The target is a sirohydrochlorin cobaltochelatase from a Myxococcales bacterium, possibly one domain of the full protein. Its binding site spans an alanine-rich helix, the loop after it and a neighbouring strand bearing glutamates.

Target sequence: MVNEVVTEAPTRPALIIIDHGSRQQAANRLVVEVAAGVQARRPQQIVEHAHMEMASPTLGDAVLACRRQGAKKILILPYFLAPGLHTRETIPACVAQQAARHPDLEFEIGEPLGVHDKLIDVLLERANFPCDSTANGPAPKAKKV

Starting binder, an 88-residue helical miniprotein: DLEFFRIVKEGFKGLPKKQRRRFKAFPDEFPLAENEEELAAIARVVLLAMLPKELREKYRKKIRKIKNAKDFIKLAKEIGEEEEKRGV

This is the structural model for those sequences.
């Protein structure tokens, strides 16, 4: 009998979407809604959210939730626009602490959101302009060649 | 443990100055490993966090195979030497 548990283990990591956390509760709800949206697009993947500070669930809480669901690999996705000096150091330190406590789990940290065409599209929607550069003439294409 | 920090610093000597500077705030707040398995888990996270995207993808398989401090130090030095040769 082959080890079916090994062959049935998900190859996709569990996702923990993490923000800084805030004393303002409305800000803390944003990452919950983002995680719900990710979950809706990936119904078979484990998706959790966490706050680095000032709110529950913490990263540790989310790791335990992933573990209870059978996760062996966890990808931490920072819900941050750009890396700051603090967040580039703090998130890796927090994740390394979890890795020490759960050495049988594999952890990885994804990129912050940064510059992305889909984020640019969101901004244009908020400006009430379509994301159609041909309607306004050619967009400059050589800005980062 | 002080031994873990010594191992991390030794492994990172081959990395460019900007990569080593990212760890300047870490040593005082970095969790201590109590054994080789915990050290390897921490080292995998730390190494992936420090590498540029291209190197991260190139070395992913080797990073996953780190089981102890010796593996970490050897790989970190290998990566640092390759990055230096590329002139990045």
């Amino acid at each position: 009998m082959v080890n079916e548990v090994v062959t049935e283990a998900p190859t996709r990591p569990a996702l923990i979407i993490i923000d800084h956390g805030s004393r303002q509760q409305a800000a803390n709800r944003l990452v919950v809604e983002v995680a719900a949206g990710v979950q809706a697009r990936r119904p078979q993947q484990i998706v959790e959210h966490a706050h680095m500070e000032m709110a529950s669930p913490t990263l540790g809480d989310a790791v335990l939730a992933c573990r209870r669901q059978g996760a062996k690999k966890i990808l931490i996705l920072p819900y941050f626009l750009a890396p700051g000096l603090h967040t580039r150091e703090t998130i890796p330190a927090c994740v390394a602490q979890q890795a020490a406590r759960h050495p049988d789990l594999e952890f990885e940290i994804g990129e912050p959101l940064g510059v992305h065409d889909k984020l640019i599209d969101v901004l244009l929607e908020r400006a009430n302009f379509p994301c159609d550069s041909t309607a306004n003439g050619p967009a400059p294409k050589a800005k980062k060649v | 443990d002080l031994e873990f920090f010594r191992i991390v610093k030794e492994g990172f000597k081959g990395l460019p100055k900007k990569q080593r500077r990212r760890f300047k705030a870490f040593p005082d707040e970095f969790p201590l490993a109590e054994n080789e398995e915990e050290l390897a888990a921490i080292a995998r996270v730390v190494l992936l966090a420090m590498l540029p995207k291209e190197l991260r993808e190139k070395y992913r398989k080797k990073i996953r195979k780190i089981k102890n401090a010796k593996d970490f130090i050897k790989l970190a030095k290998e990566i640092g030497e390759e990055e230096e040769k590329r002139g990045v």

Every structure and binding outcome here is computed rather than measured. The target's helix runs through R88 to A100, its loop holds P103, and its strand includes E106 to I109. Below, residues numbered up to 64 are the binder's, and those from 73 onward are the target's.

## Mutant 1: F26L/E37R

F26, in binder helix 2, rests against the target's E89 and P92, while E37, in helix 3, lies against P103. The mutant is predicted to bind about as well as the starting design. L26 makes no lasting contact, and R37 still meets P103. Neither the ring at 26 nor the negative charge at 37 seems essential.

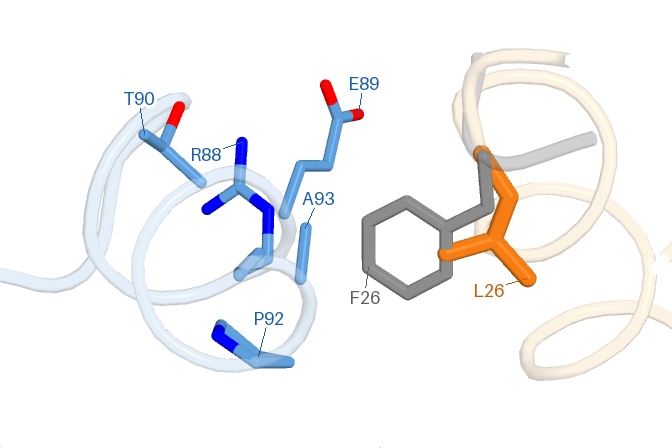
F26L near target E89 and P92, with the old side chain gray, the new one orange and target residues blue. In every panel, a dashed line is a polar contact in that particular model; the text goes by what most predictions agree on, which may be fewer bonds.

## Mutant 2: A25L/R56K

A25, in helix 2, grazes E89, and R56, in helix 4, forms a salt bridge with E111. The predicted call is no difference. L25 loses touch with the target, K56 only brushes E108 and E111, and binder R22 no longer sits near R88. Lysine keeps a positive charge by the glutamates, which may be enough.

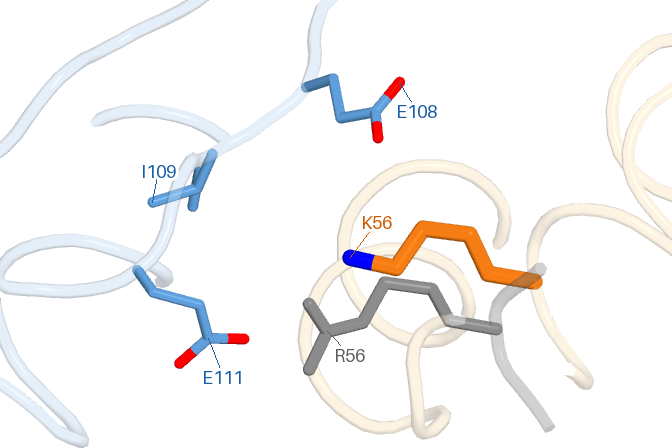
R56K with target E108, I109 and E111.

## Mutant 3: R56D

This substitution puts an acid in place of the arginine paired with E111. Predicted recognition of the target is poorer than in the starting design. No reliable bound arrangement emerges. Since lysine is tolerated here, the likely problem is a negative charge facing the target's glutamates.

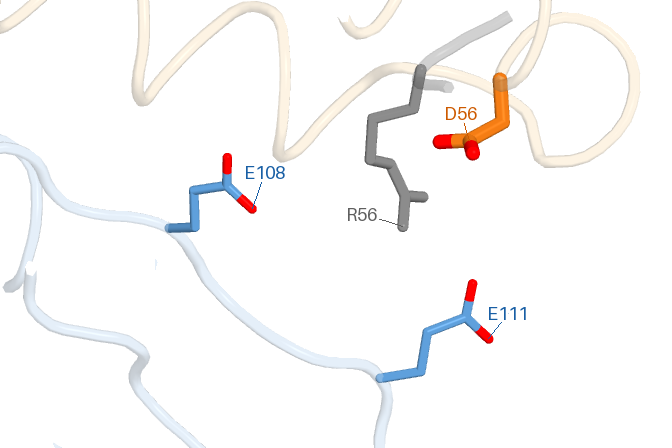
R56D with target E108 and E111.

## Mutant 4: A41F/R60D

A41, in helix 3, sits against A99 and P103, and R60, in helix 4, pairs with E108. Modelled binding drops sharply. The binder cannot be placed with confidence. Phenylalanine may crowd the alanine's space and aspartate may repel E108, but their effects cannot be separated.

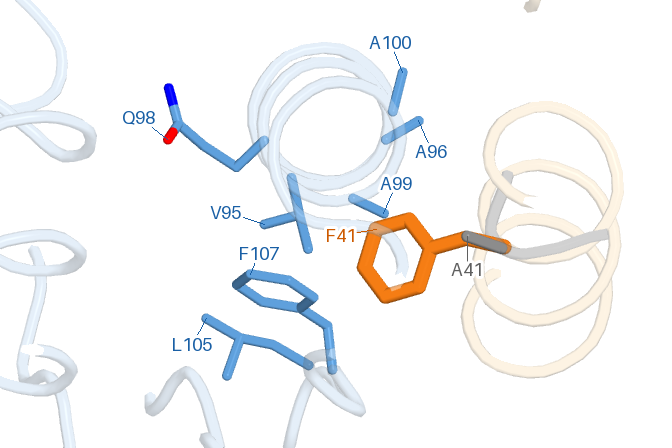
A41F, laid onto the earlier design's pose, near target A96, A99 and A100.

## Mutant 5: E37D/A41L

Both E37 and A41 touch P103, and A41 also meets A99. Incorporating these substitutions is expected to reduce affinity greatly, and the model finds no dependable fit. Because position 37 accepts arginine, the bulkier residue at 41 is the likelier cause, though a shorter side chain at 37 could also matter.

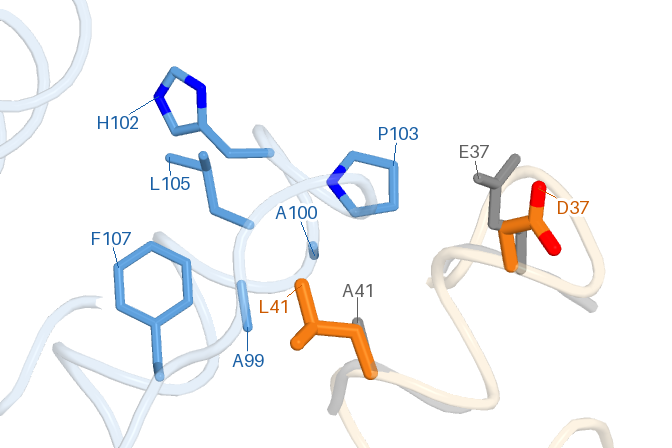
E37D/A41L, laid onto the earlier design's pose, near target A99, A100 and P103.

## Mutant 6: A49V

A49, in helix 3, lies against the ring of P92. With valine, the binder is predicted to be weaker than the starting design, and its position on the target is uncertain. Valine branches close to the backbone and probably needs more room than this spot offers.

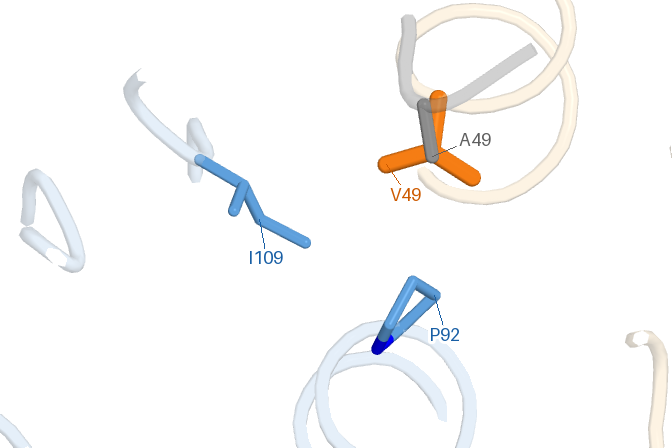
A49V with target P92 and I109.

## Mutant 7: I42R

I42, in helix 3, covers A96 and A100. The computed call is much worse, with no convincing complex. Those alanines offer a nonpolar surface that suits isoleucine and presumably leaves arginine's charge without a partner.

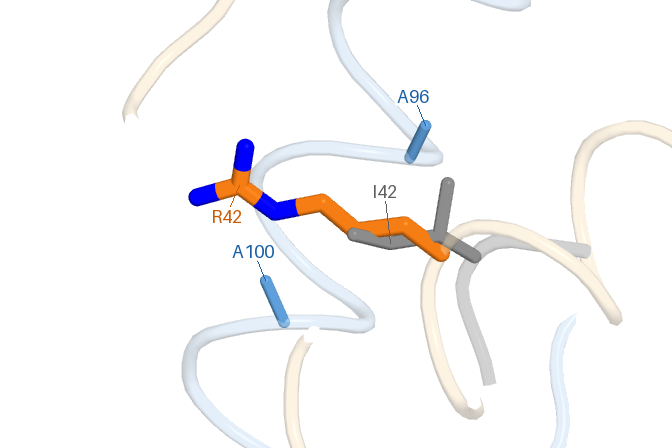
I42R with target A96 and A100.

## Mutant 8: R22N/F26L

In helix 2, R22 lies near the similarly charged R88, and F26 contacts E89 and P92. Predicted recognition is about equal to that of the starting design. Neither new residue keeps a steady hold on the target. This part of helix 2 may contribute little, or relieved repulsion may offset the lost packing.

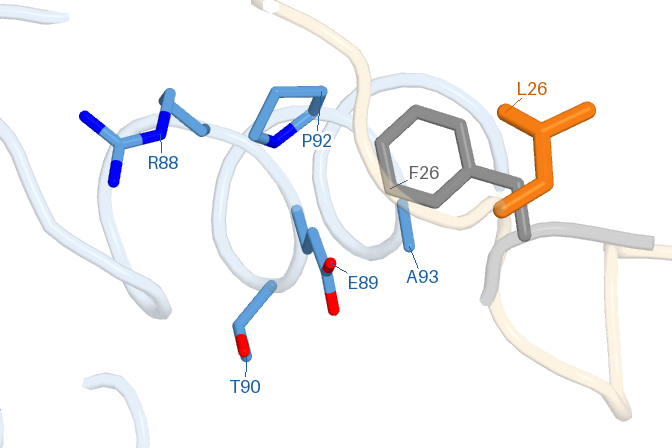
F26L near target R88, E89 and P92.

## Mutant 9: V45I

V45, in the middle of helix 3, presses against V95 and A96. Given isoleucine, predicted binding falls steeply, and no trustworthy pose is found. The substitution adds just one carbon and stays nonpolar, which suggests that space here is already tight.

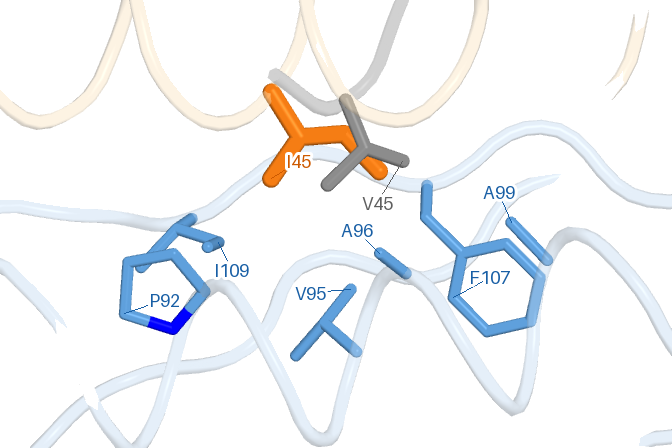
V45I among target V95, A96, A99 and F107.

## Mutant 10: K53F

K53, in helix 4, makes only glancing contact with E111. Incorporating phenylalanine is predicted to boost affinity. F53 itself still only skims E111, but other contacts change. R56 gains a salt bridge with E108 and a hydrogen bond to the I109 backbone, and V45 trades A96 for F107. A49 leaves P92, and R22 moves away from R88.

The benefit may be indirect, through closer engagement of the target's strand, although F53's own contact does not explain it. K53F is carried forward.

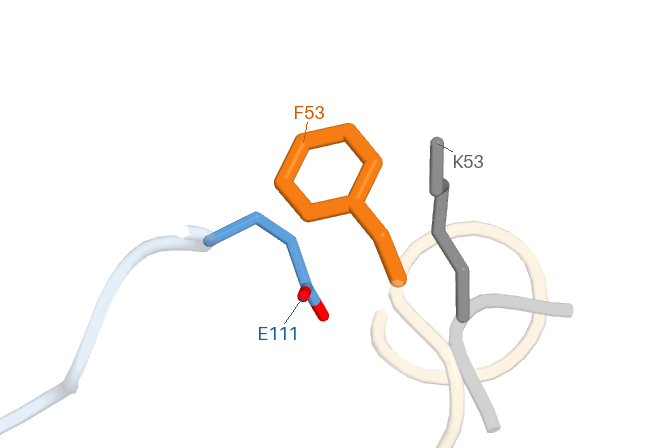
K53F with target E111.

## Mutant 11: E38Q/V45A

In helix 3, E38 rests on A100, and V45 now contacts V95 and F107. This mutant is predicted to bind far more strongly than the best design so far. Q38 keeps its packing and adds a hydrogen bond to the A100 backbone, while A45 lightly touches V95, A99 and F107.

The binder also shifts. Its E29 reaches A93, L32 reaches Q97, and R44 hydrogen-bonds to the P103 backbone, while F26 leaves P92 and P31 leaves Q97. Glutamine can donate a hydrogen bond where charged glutamate cannot, and alanine may let the helix settle closer. Neither can take sole credit, and both are kept.

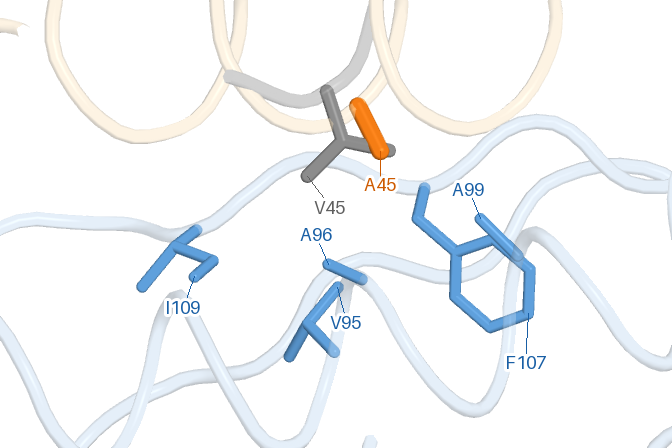
V45A among target V95, A99 and F107.

## Mutant 12: E37K/A45I

E37 lies against P103, and A45 lightly touches V95, A99 and F107. The predicted call is far worse than the best design so far, with no well-defined docking. Isoleucine at 45 is also damaging alone in mutant 9, so crowding is a likelier explanation than the lysine.

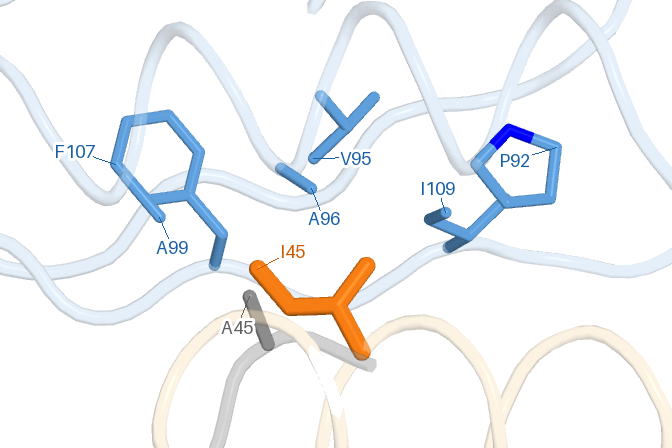
A45I among target V95, A99 and F107.

## Mutant 13: E37V/Q38S

E37 contacts P103, while Q38 lies on A100 and hydrogen-bonds to its backbone. Modelled recognition is much poorer than in the best design so far. V37 and S38 preserve all of these contacts, yet the binder shifts, pulling E29 off A93 and L32 off Q97. Shorter side chains may seat helix 3 differently, at the expense of helix 2, but the local contacts do not account for the loss.

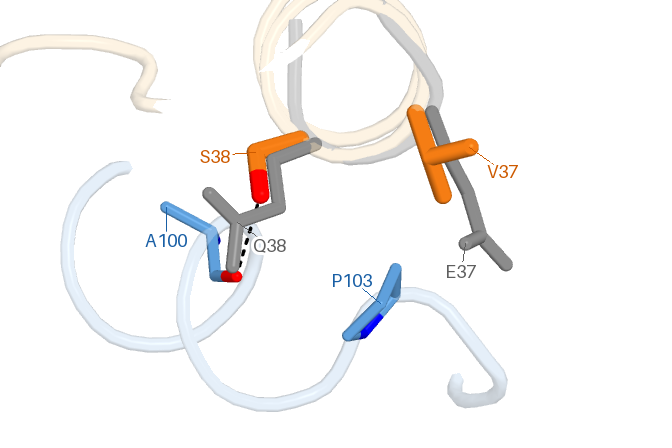
E37V/Q38S with target A100 and P103.

## Mutant 14: A41S/R60K

A41 nestles against A99 and P103, and R60 forms a salt bridge with E108. Predicted binding drops heavily, leaving the binder's placement unresolved. Even conservative substitutions can matter: serine brings a hydroxyl to a nonpolar contact, and lysine lacks arginine's broad hydrogen-bonding group. Either or both could be responsible.

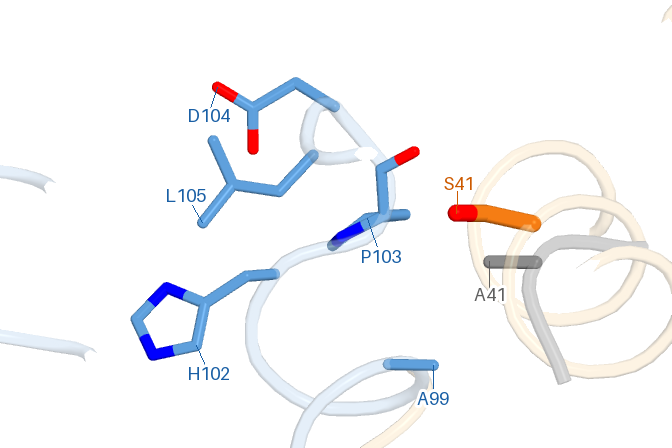
A41S, laid onto the earlier design's pose, near target A99 and P103.

## Mutant 15: L48K

L48, in helix 3, lies across E106 and E108, and its backbone hydrogen-bonds to that of I109. Introducing lysine is expected to cut affinity severely, and no credible pose results. Although the nearby glutamates might seem to invite a positive charge, this position probably needs leucine's nonpolar bulk against the strand.

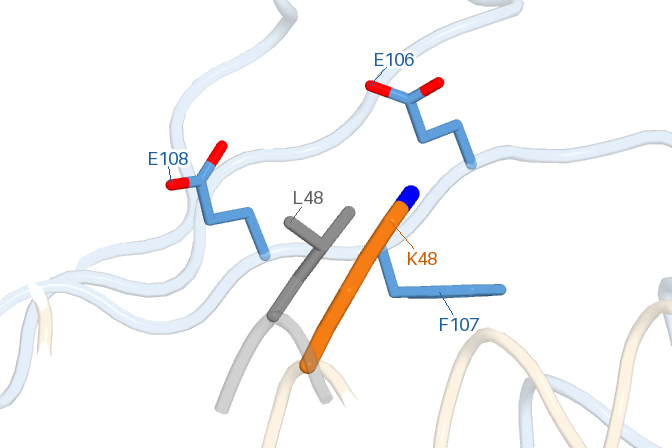
L48K, laid onto the earlier design's pose, with target E106, F107 and E108.

## Mutant 16: L48T/M50D

L48 holds the strand at E106, E108 and I109, and nearby M50 rests on P92. The mutant is predicted to be a far weaker binder than the best design so far, and it has no reliable placement. Both substitutions make a nonpolar side chain smaller and more polar, so lost packing at either position could explain the result.

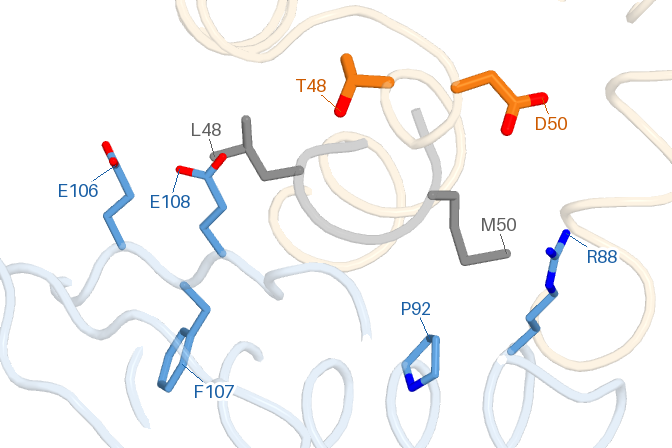
L48T/M50D, laid onto the earlier design's pose, near target P92, E106 and E108.

## Mutant 17: R64Y

R64, in helix 4, forms a salt bridge with E106 but also sits near the positive K73. The computed call is much worse, with no clear bound arrangement. Tyrosine removes both the attraction and the repulsion, so the salt bridge appears to matter more, though the ring may also fit poorly.

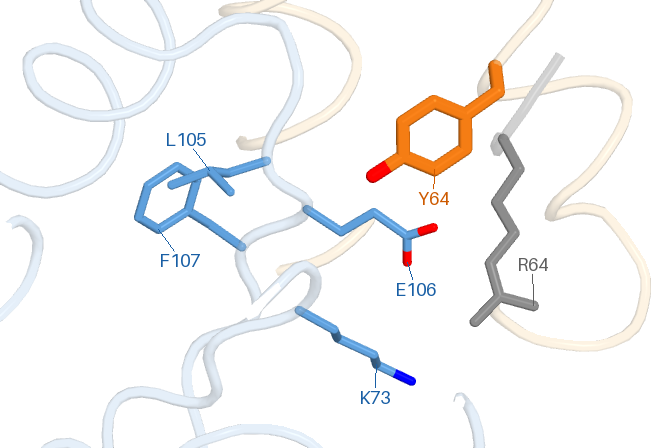
R64Y with target K73 and E106.

## Mutant 18: E29V/P31I

In helix 2, E29 lies on A93 and A96, while P31 has no persistent target contact. Predicted recognition improves over the best design so far. V29 covers the same alanines, and I31 remains out of steady contact. Elsewhere, A25 now rests against E89, and F26 regains P92.

Valine plausibly suits the nonpolar patch better than glutamate, and replacing proline may steady the helix, but the two effects are not separated. Both substitutions are kept.

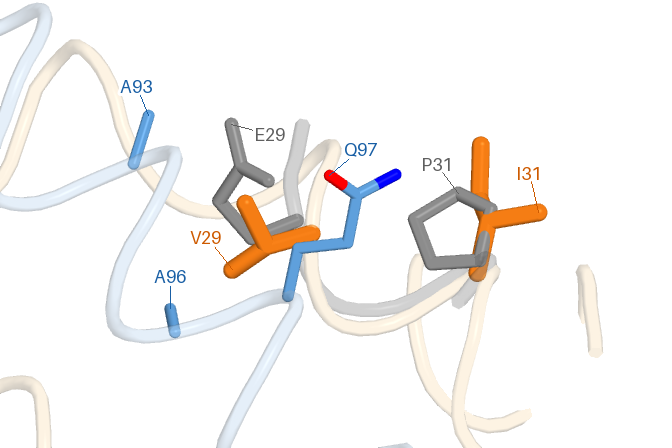
E29V/P31I near target A93, A96 and Q97.

## What the target wants from a binder

The best design overall carries E29V/P31I/E38Q/V45A/K53F. It is predicted to bind far better than the starting design, with a confidently modelled interface.

Final sequence: DLEFFRIVKEGFKGLPKKQRRRFKAFPDVFILAENEEQLAAIARAVLLAMLPFELREKYRKKIRKIKNAKDFIKLAKEIGEEEEKRGV

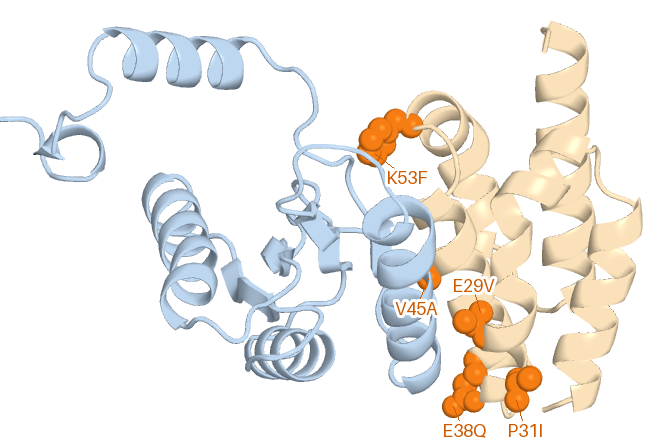
The whole final complex, with the target pale blue, the binder pale orange and side chains that differ from the start as orange spheres.

The predictions favor a close, mostly nonpolar fit along the target's helix and loop. That means alanine at binder positions 41, 45 and 49, with larger nonpolar residues around them: I42 on A100, M50 on P92, and V29 on A93 and A96. Q38 adds a hydrogen bond to the A100 backbone. The evidence for 29, 38, 41 and 50, and for alanine over valine at 45, comes only from paired substitutions.

Along the target's strand, the predictions favor leucine at 48 and positive charges facing the glutamates, with R56 and R60 paired to E108 and R64 to E106. Phenylalanine at 53 helps, apparently indirectly, while positions 22, 25 and 26 look more forgiving.

The changes to avoid are extra bulk at 45 or 49 and probably 41, positive charge at 42 or 48, acids facing the target's glutamates, and loss of the salt bridge at 64.